The target was a DUF11 domain-containing protein from Streptomycetaceae.

Target sequence: MSRLLLSRALRAACAAVLLSAGPAAADACAAGADLAVSAADPAPVRDGGSTLLHPVVTNTGGTATAVPFTLYVHLPPGVVGTGQSPTATCTTLPHGHTVACTVPAGLAPGASATAEVRISVASGMDPEVLDGTVEAELPDDPTPDNNSSTFRITVI

Starting binder sequence: MSRRRREYNRLYEELYREAYEIARRYDPNPDSPRFRRALARGRVSSALFNRLERRIVAYPRASREYDRAYERVERRREALARRAAA

Computed backbone of the complex, before any changes:
Amino acid sequence: MSRLLLSRALRAACAAVLLSAGPAAADACAAGADLAVSAADPAPVRDGGSTLLHPVVTNTGGTATAVPFTLYVHLPPGVVGTGQSPTATCTTLPHGHTVACTVPAGLAPGASATAEVRISVASGMDPEVLDGTVEAELPDDPTPDNNSSTFRITVI
Amino acid sequence: MSRRRREYNRLYEELYREAYEIARRYDPNPDSPRFRRALARGRVSSALFNRLERRIVAYPRASREYDRAYERVERRREALARRAAA
């Protein structure tokens, strides 16, 4: 009576929709969970200093996420980061320009996950505006249906 | 566009090209057409490059080659920054 029976029921419902509605129904099944990401521009930061980014991912789709997914923060050259989250596990890739936070499965429709990312700017950088990106990626979709958003890093 | 920004852009484009060549040697399915177009136009975003970097670091030998290229470029960037401050 476990998750196996539930999994078969979910597949059968998707198949019935495909048979009755054709290609449009297939698109609806593929878009069951839909992730929207955003982050406000962090406070301006001096060279050699740090500031905080608060990325948010929201499930705007109609079903809870079925598997864990990753929230990525992409930082430009001269900027590195570390992340933490109450519900996700964050790591920083080599050279410090990618922070990856893995969000557990079960993010309900309309629910959000957040992280706190400390962004550190190299000493000796000129005042300038740099671009970063937040992105959500689902592992079972080889073409990301995840949204991304750009934020600005103002070095003063 | 300032002279220093143009110099930094050249350094990072060198890194991006070298990273792409490393990825091609190790990864059978790199994100090639989109990356190559962006590289040719001088408009590789952080997200696009970091996706390539993620694929490289999945291969330990590729990751070591990339680390060396990265460190060379960063040393040159730091030298440019010091020269401008003097």
């Amino acid at each position: 009576m476990s998750r196996l029976l539930l999994s078969r029921a979910l597949r059968a419902a998707c198949a019935a929709v495909l048979l009755s509605a054709g290609p449009a129904a297939a698109d609806a099944c593929a878009a069951g969970a839909d992730l929207a990401v955003s982050a406000a521009d962090p406070a301006p930061v001096r060279d050699g200093g740090s500031t905080l980014l608060h990325p948010v991912v929201t499930n705007t789709g109609g079903t809870a996420t079925a598997v864990p997914f990753t929230l990525y923060v992409h930082l430009p050259p001269g900027v590195v980061g570390t992340g933490q989250s109450p519900t996700a596990t964050c790591t920083t890739l080599p050279h410090g320009h990618t922070v990856a936070c893995t969000v557990p499965a079960g993010l309900a429709p309309g629910a959000s996950a957040t992280a706190e990312v400390r962004i550190s700017v190299a000493s000796g950088m000129d005042p300038e505006v740099l671009d970063g990106t937040v992105e959500a990626e689902l592992p079972d979709d080889p073409t990301p249906d995840n949204n991304s958003s750009t934020f600005r890093i103002t070095v003063i | 566009m300032s002279r220093r920004r143009r110099e930094y852009n050249r350094l990072y484009e060198e890194l991006y090209r070298e990273a792409y060549e490393i990825a091609r040697r190790y990864d059978p399915n790199p994100d090639s057409p989109r990356f190559r177009r962006a590289l040719a136009r001088g408009r590789v975003s952080s997200a696009l490059f970091n996706r390539l970097e993620r694929r490289i670091v999945a291969y330990p030998r590729a990751s070591r080659e990339y680390d060396r290229a990265y460190e060379r470029v960063e040393r040159r960037r730091e030298a440019l920054a010091r020269r401008a401050a003097a």

All structures and outcomes below were computed, and none was confirmed by experiment.

Round 1 tested Y70Q+R77I, which was predicted to be severely damaging. In the starting binder, Tyr70 on helix 4 lay against target His95 and His97 and hydrogen bonded to His97, whereas Arg77 only grazed target Ala122. The variant could not be placed reliably on the target. Losing the aromatic ring seemed the likelier cause, although the mutations were not separated. The starting design remained the current lead.

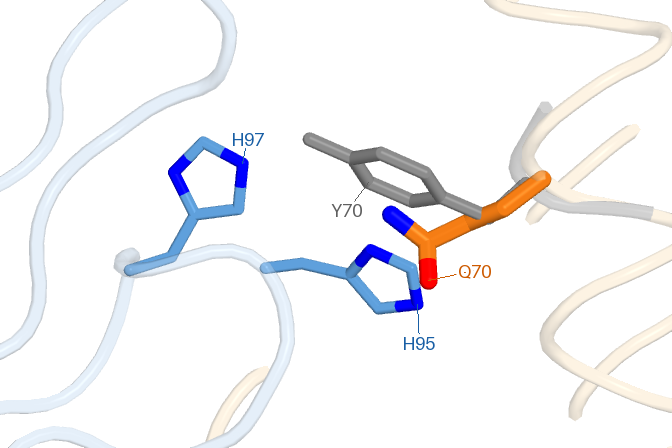
Y70Q near target His95 and His97, with the variant overlaid on the earlier design's pose; close-ups show the old side chain in gray, the new in orange and target residues in blue. The close-ups each come from a single predicted structure, whose polar contacts are dashed; the text follows the consensus of the predictions, so the two can differ.

In round 2, Y8F+F49W was expected to give a stronger binder. Neither position had made a consistent contact before. Now Phe8 on helix 1 rested against target Met125, and Trp49 on helix 3 reached target Pro76, Pro77 and His97. Binder Ser46 also gained a hydrogen bond to the backbone of target His74 and contact with Leu75, while binder Asn50 settled against His97. The broad indole plausibly suited the proline rings, though either mutation could have contributed. Both were carried into the current lead.

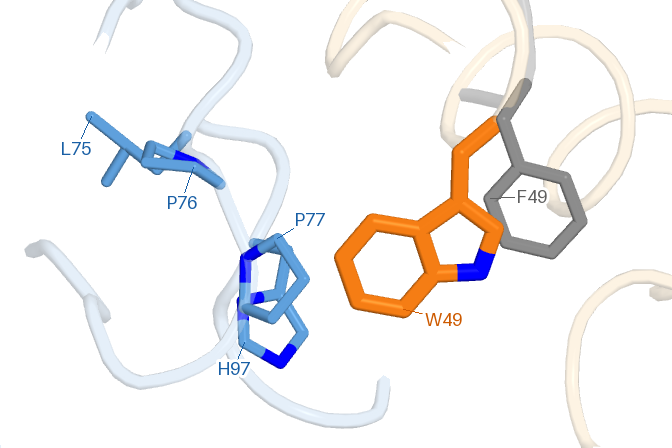
F49W with target Leu75, Pro76, Pro77 and His97.

Round 3 added A47R+V57F+E71D and was predicted to be advantageous. On helix 3, Arg47 kept the alanine's contacts with target His74 and Thr133 and extended to a salt bridge with Glu135. Val57 had touched only target Pro94, but the larger Phe57 spread across Leu93, Pro94 and His95. Asp71 on helix 4 just brushed target His95, where the glutamate had made no lasting contact. Charge pairing and extra nonpolar coverage were both possible explanations, and all three mutations joined the current lead.

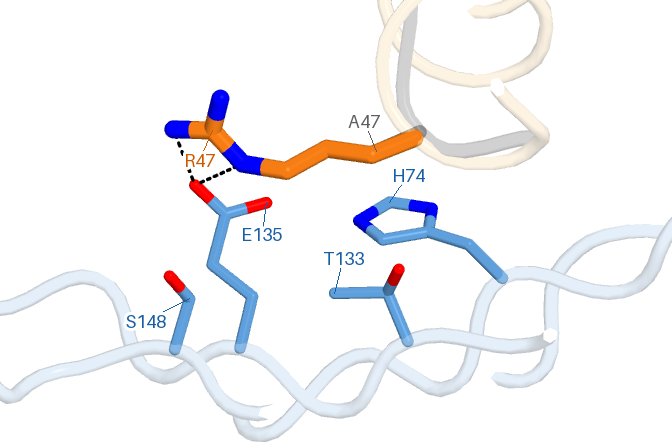
A47R with target His74, Thr133, Glu135 and Ser148.

The round 4 variant, R4S+Y70K, was expected to be a much weaker binder. It removed the salt bridge from Arg4 on helix 1 to target Asp126 and replaced the Tyr70 ring with a flexible, charged chain. No dependable bound structure emerged, so the new contacts could not be read. As in round 1, suspicion fell on position 70 without proof, and the pair was dropped.

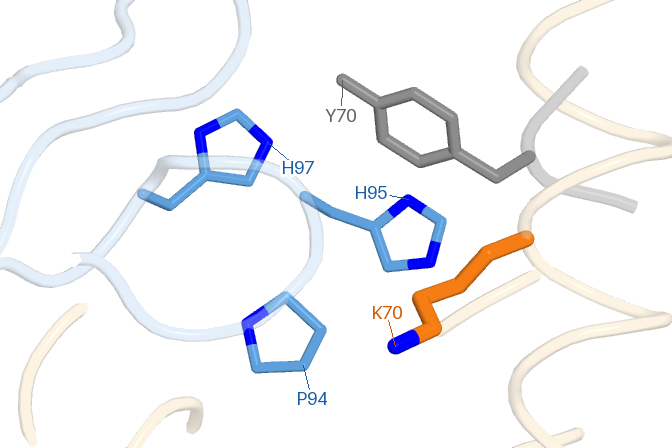
Y70K with target Pro94, His95 and His97.

Y70R, alone in round 5, was predicted to be severely damaging. The binder again lacked a reliable placement, and this time the effect belonged to position 70. Arginine can donate hydrogen bonds and stack, but it apparently could not replace a rigid phenol fitted against target His95 and His97. Glutamine and lysine had been consistent with that reading. Tyr70 stayed.

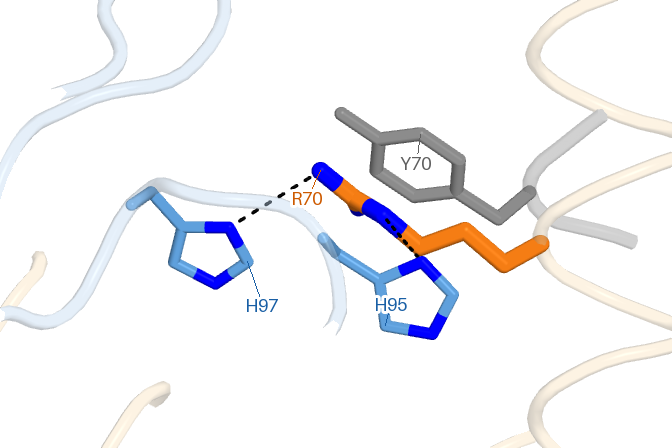
Y70R with target His95 and His97.

Round 6 introduced S63R, which was predicted to be advantageous. Ser63 on helix 4 had no regular partner, while Arg63 reached target Pro94. No salt bridge was involved, so the benefit may have come from laying the long side chain over the proline ring. Binder Asn50 also picked up a hydrogen bond to target His74, and binder Phe57 lost touch with Leu93. This variant became the current lead.

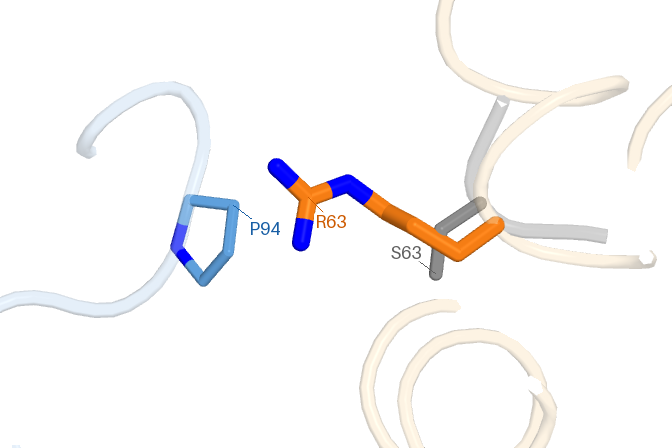
S63R with target Pro94.

For round 7, F8D+E53K was expected to yield a far weaker binder. Phe8 had by then been covering target Pro77 and Met125, and Glu53 on helix 3 lay at the fringe of target His95, His97 and Thr98. The variant had no trustworthy docked structure. Aspartate would be a poor partner for a nonpolar patch, but the charge reversal at position 53 could also have been responsible. Neither mutation was kept.

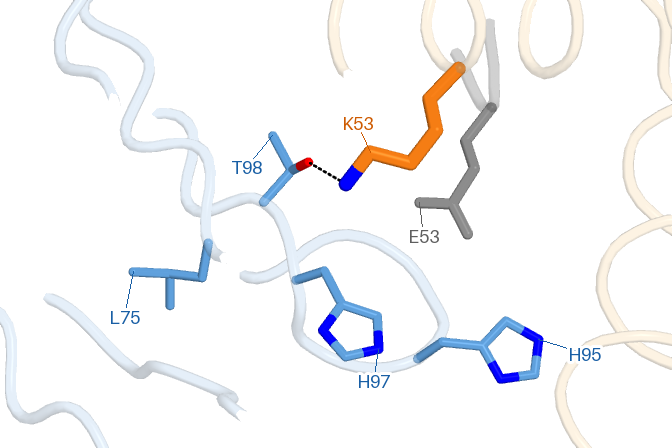
E53K with target Leu75, His95, His97 and Thr98.

R47Y+R51F, in round 8, was predicted to be highly damaging. Tyr47 still lay against target His74, Thr133 and Glu135 but could not form the arginine's salt bridge. Arg51, a turn further along helix 3, had paired with target Glu135 and Glu137, and Phe51 held neither. The bridge from Arg34 on binder helix 2 to target Asp145 also disappeared. Removing both positive charges probably left this acidic strand poorly matched, and the current lead was unchanged.

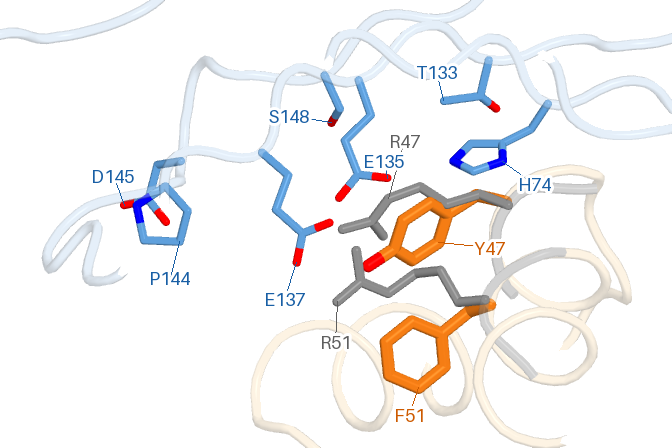
R47Y+R51F with target His74, Thr133, Glu135, Glu137 and Asp145.

Round 9 made the single mutation Y16F, and the result was expected to be a much weaker binder. Tyr16 on helix 1 had only skimmed target Pro77, and Phe16 had no persistent contact. Elsewhere, binder Arg51 lost its bridge to target Glu137. These small changes did not explain so large an effect from removing a hydroxyl. Tyr16 was retained.

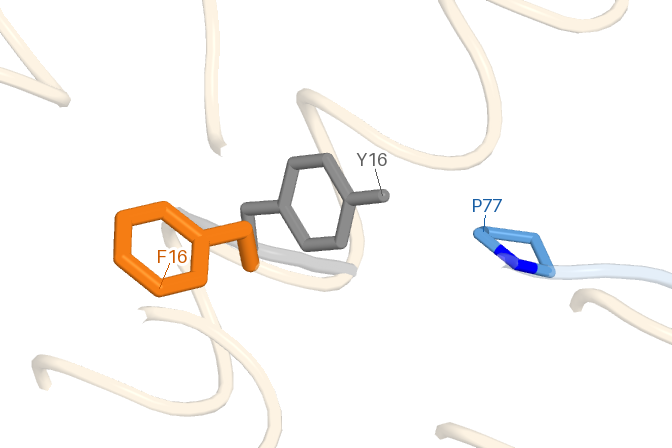
Y16F with target Pro77.

In round 10, the prediction for W49S+R51L+D67E was severe damage. Ser49 gave up the tryptophan's coverage of target Pro76, Pro77 and His97, and Leu51 lost the bridges to Glu135 and Glu137. Glu67 on helix 4 preserved the aspartate's hydrogen bond to target His95 and also leaned against it, making it the least obvious culprit. Binder Phe8, Arg34 and Phe57 lost their respective contacts with target Pro77, Asp145 and His95. The set was discarded.

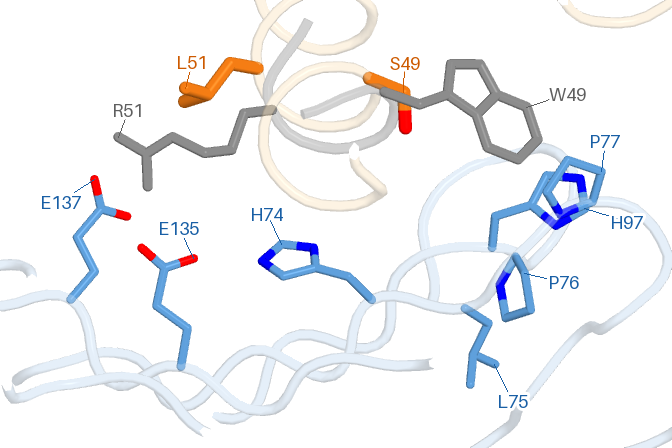
R51L+W49S with target Pro76, Pro77, His97, Glu135 and Glu137.

Round 11 tried the reversion R47A, which was predicted to be tolerated, with no clear change. Ala47 still touched target His74 and Thr133 but no longer reached Glu135. The bridges from binder Arg34 to target Asp145 and from binder Arg51 to Glu137 also lapsed. Arg47 therefore looked dispensable, which pointed toward V57F for the gain in round 3 and R51F for the loss in round 8, though neither was isolated. The current lead kept Arg47.

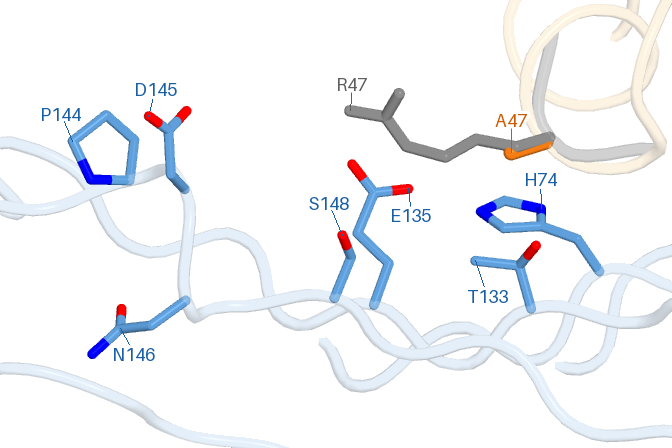
R47A with target His74, Thr133, Glu135 and Asp145.

With D71S in round 12, the binder was expected to be neither stronger nor weaker. Serine lost the aspartate's glancing contact with target His95, and nothing replaced it. Position 71 appeared to sit at the edge of the interface, where its charge mattered little. The mutation was not adopted.

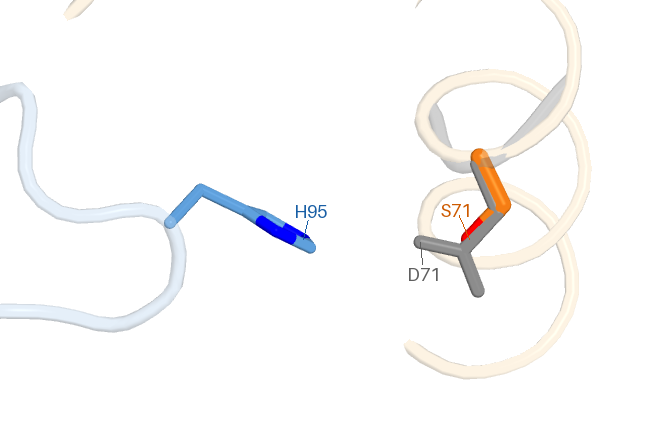
D71S with target His95.

Round 13 combined S2R+Y12F+D71E and was predicted to be tolerated. Ser2, in the binder's N-terminal loop, had grazed target Asp126, and neither Arg2 nor Glu71 found a stable partner. Phe12 on helix 1 sat against target Pro77 as the tyrosine had, suggesting that the ring sufficed there. The bridge from binder Arg34 to target Asp145 again vanished without evident cost. With no gain, the current lead stood.

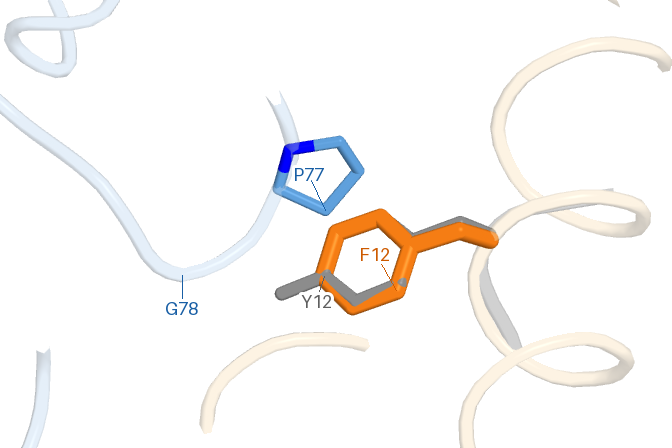
Y12F with target Pro77 and Gly78.

Y12F+D67P followed in round 14 and was expected to make a far weaker binder. Tyr12 had contacted target Pro77 and Asp67 had hydrogen bonded to His95, but the variant gave no credible bound arrangement. Since Y12F had just been tolerated in another combination, proline was the probable cause. It could not supply that hydrogen bond and would likely distort helix 4 between binder Tyr66 and Tyr70, both partners of target His95. The pair was set aside.

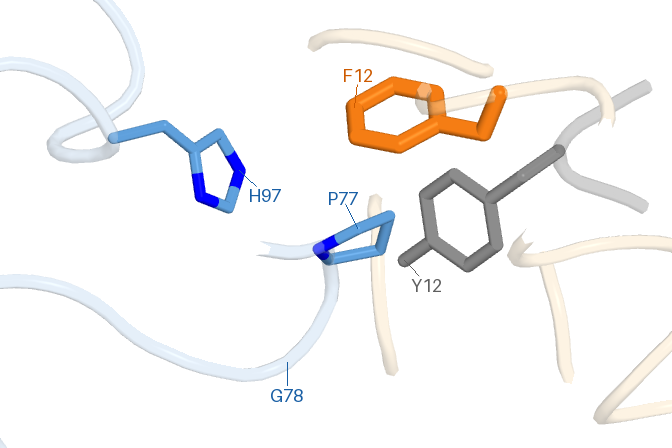
Y12F with target Pro77, Gly78 and His97.

In round 15, the reversion W49F was predicted to be damaging. Phe49 failed to maintain the contacts with target Pro76, Pro77 and His97, as in the starting design. This isolated a contribution from the tryptophan introduced in round 2 and suggested that an aromatic side chain needed the reach of an indole here. Trp49 stayed in the current lead.

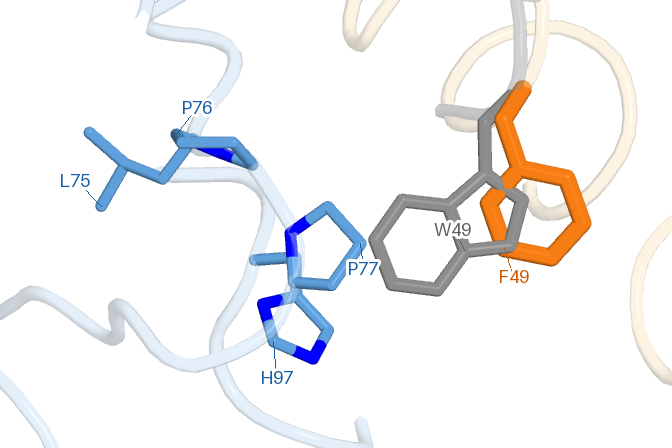
W49F with target Leu75, Pro76, Pro77 and His97.

Round 16 tested R5V+W49Y+R51H, predicted to be strongly damaging. Val5 on helix 1 touched target Asp126 and Glu128 but lost the arginine's salt bridge to Glu128. Tyr49, like phenylalanine and serine, had no sustained contact. His51 offered a hydrogen bond to target Glu135 in place of the bridges to Glu135 and Glu137. Binder Tyr16 moved onto target Pro77 as Phe8 left it, and binder Arg34 released Asp145. The damage could not be assigned to one mutation, and none was kept.

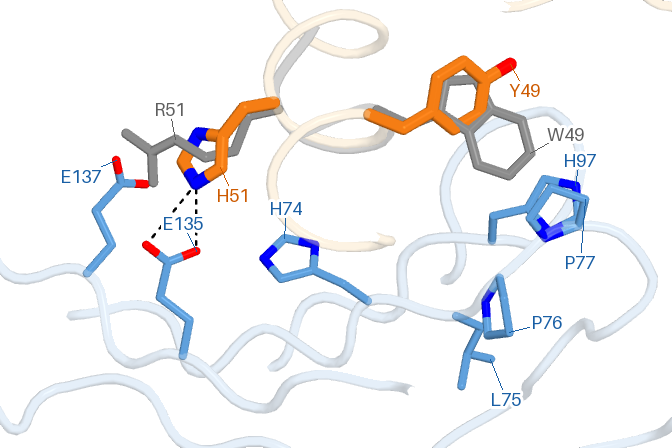
R51H+W49Y with target Pro76, Pro77, His97, Glu135 and Glu137.

R4S+R47M, in round 17, was predicted to be tolerated, about level with the current lead. Ser4 kept only a faint contact with target Asp126. Met47 covered target His74, Thr133 and Glu135 without a salt bridge, and binder Arg51 lost its bridge to Glu137. The charges at positions 4 and 47 thus seemed optional, further implicating Y70K in round 4. The current lead was retained.

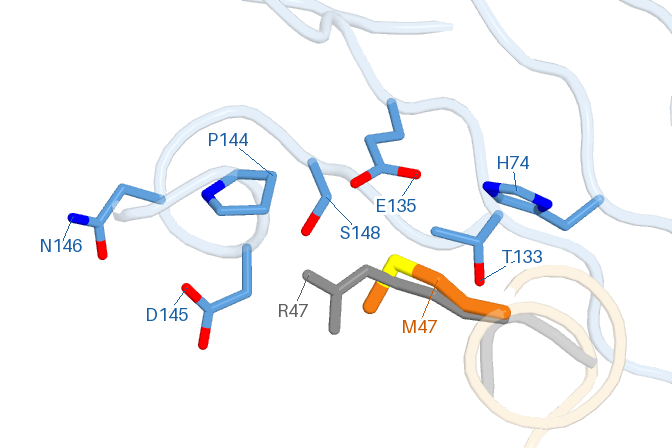
R47M with target His74, Thr133, Glu135 and Asp145.

The best design overall was the round 6 variant, carrying Y8F+A47R+F49W+V57F+S63R+E71D. It had a confidently modelled interface and was expected to be a much stronger binder than the starting design.

Final binder sequence: MSRRRREFNRLYEELYREAYEIARRYDPNPDSPRFRRALARGRVSSRLWNRLERRIFAYPRARREYDRAYDRVERRREALARRAAA

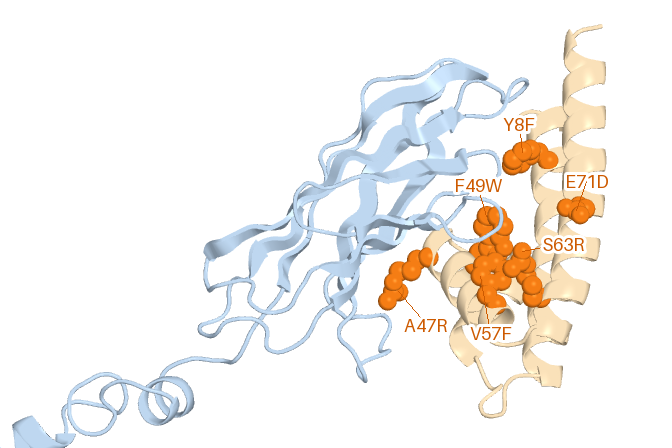
The final complex, with the target in pale blue, the binder in pale orange and side chains that differ from the start as orange spheres.

Overall, the predictions favored large side chains covering the target's proline and histidine loops. The best evidence, from single mutations, supported binder Tyr70 against target His95 and His97, Trp49 across Pro76, Pro77 and His97, and Arg63 on Pro94. Binder Tyr16 also mattered, for reasons the contacts did not reveal. Combined mutations gave softer support to Phe8 on target Pro77 and Met125, Phe57 on Pro94 and His95, and a positive Arg51 facing Glu135 and Glu137. Binder Ser46 and Asn50 supplied hydrogen bonds around target His74, and binder Arg54 paired with Glu137, but these positions were never varied.

The predictions left more freedom at binder positions 2, 4, 47 and 71 and accepted either tyrosine or phenylalanine at 12, so not every salt bridge needed preserving. They argued against flexible polar replacements for Tyr70, smaller side chains at 49 and removal of the Tyr16 hydroxyl. Less directly, they disfavored an uncharged residue at 51, an acid at 8 and proline at 67 in helix 4.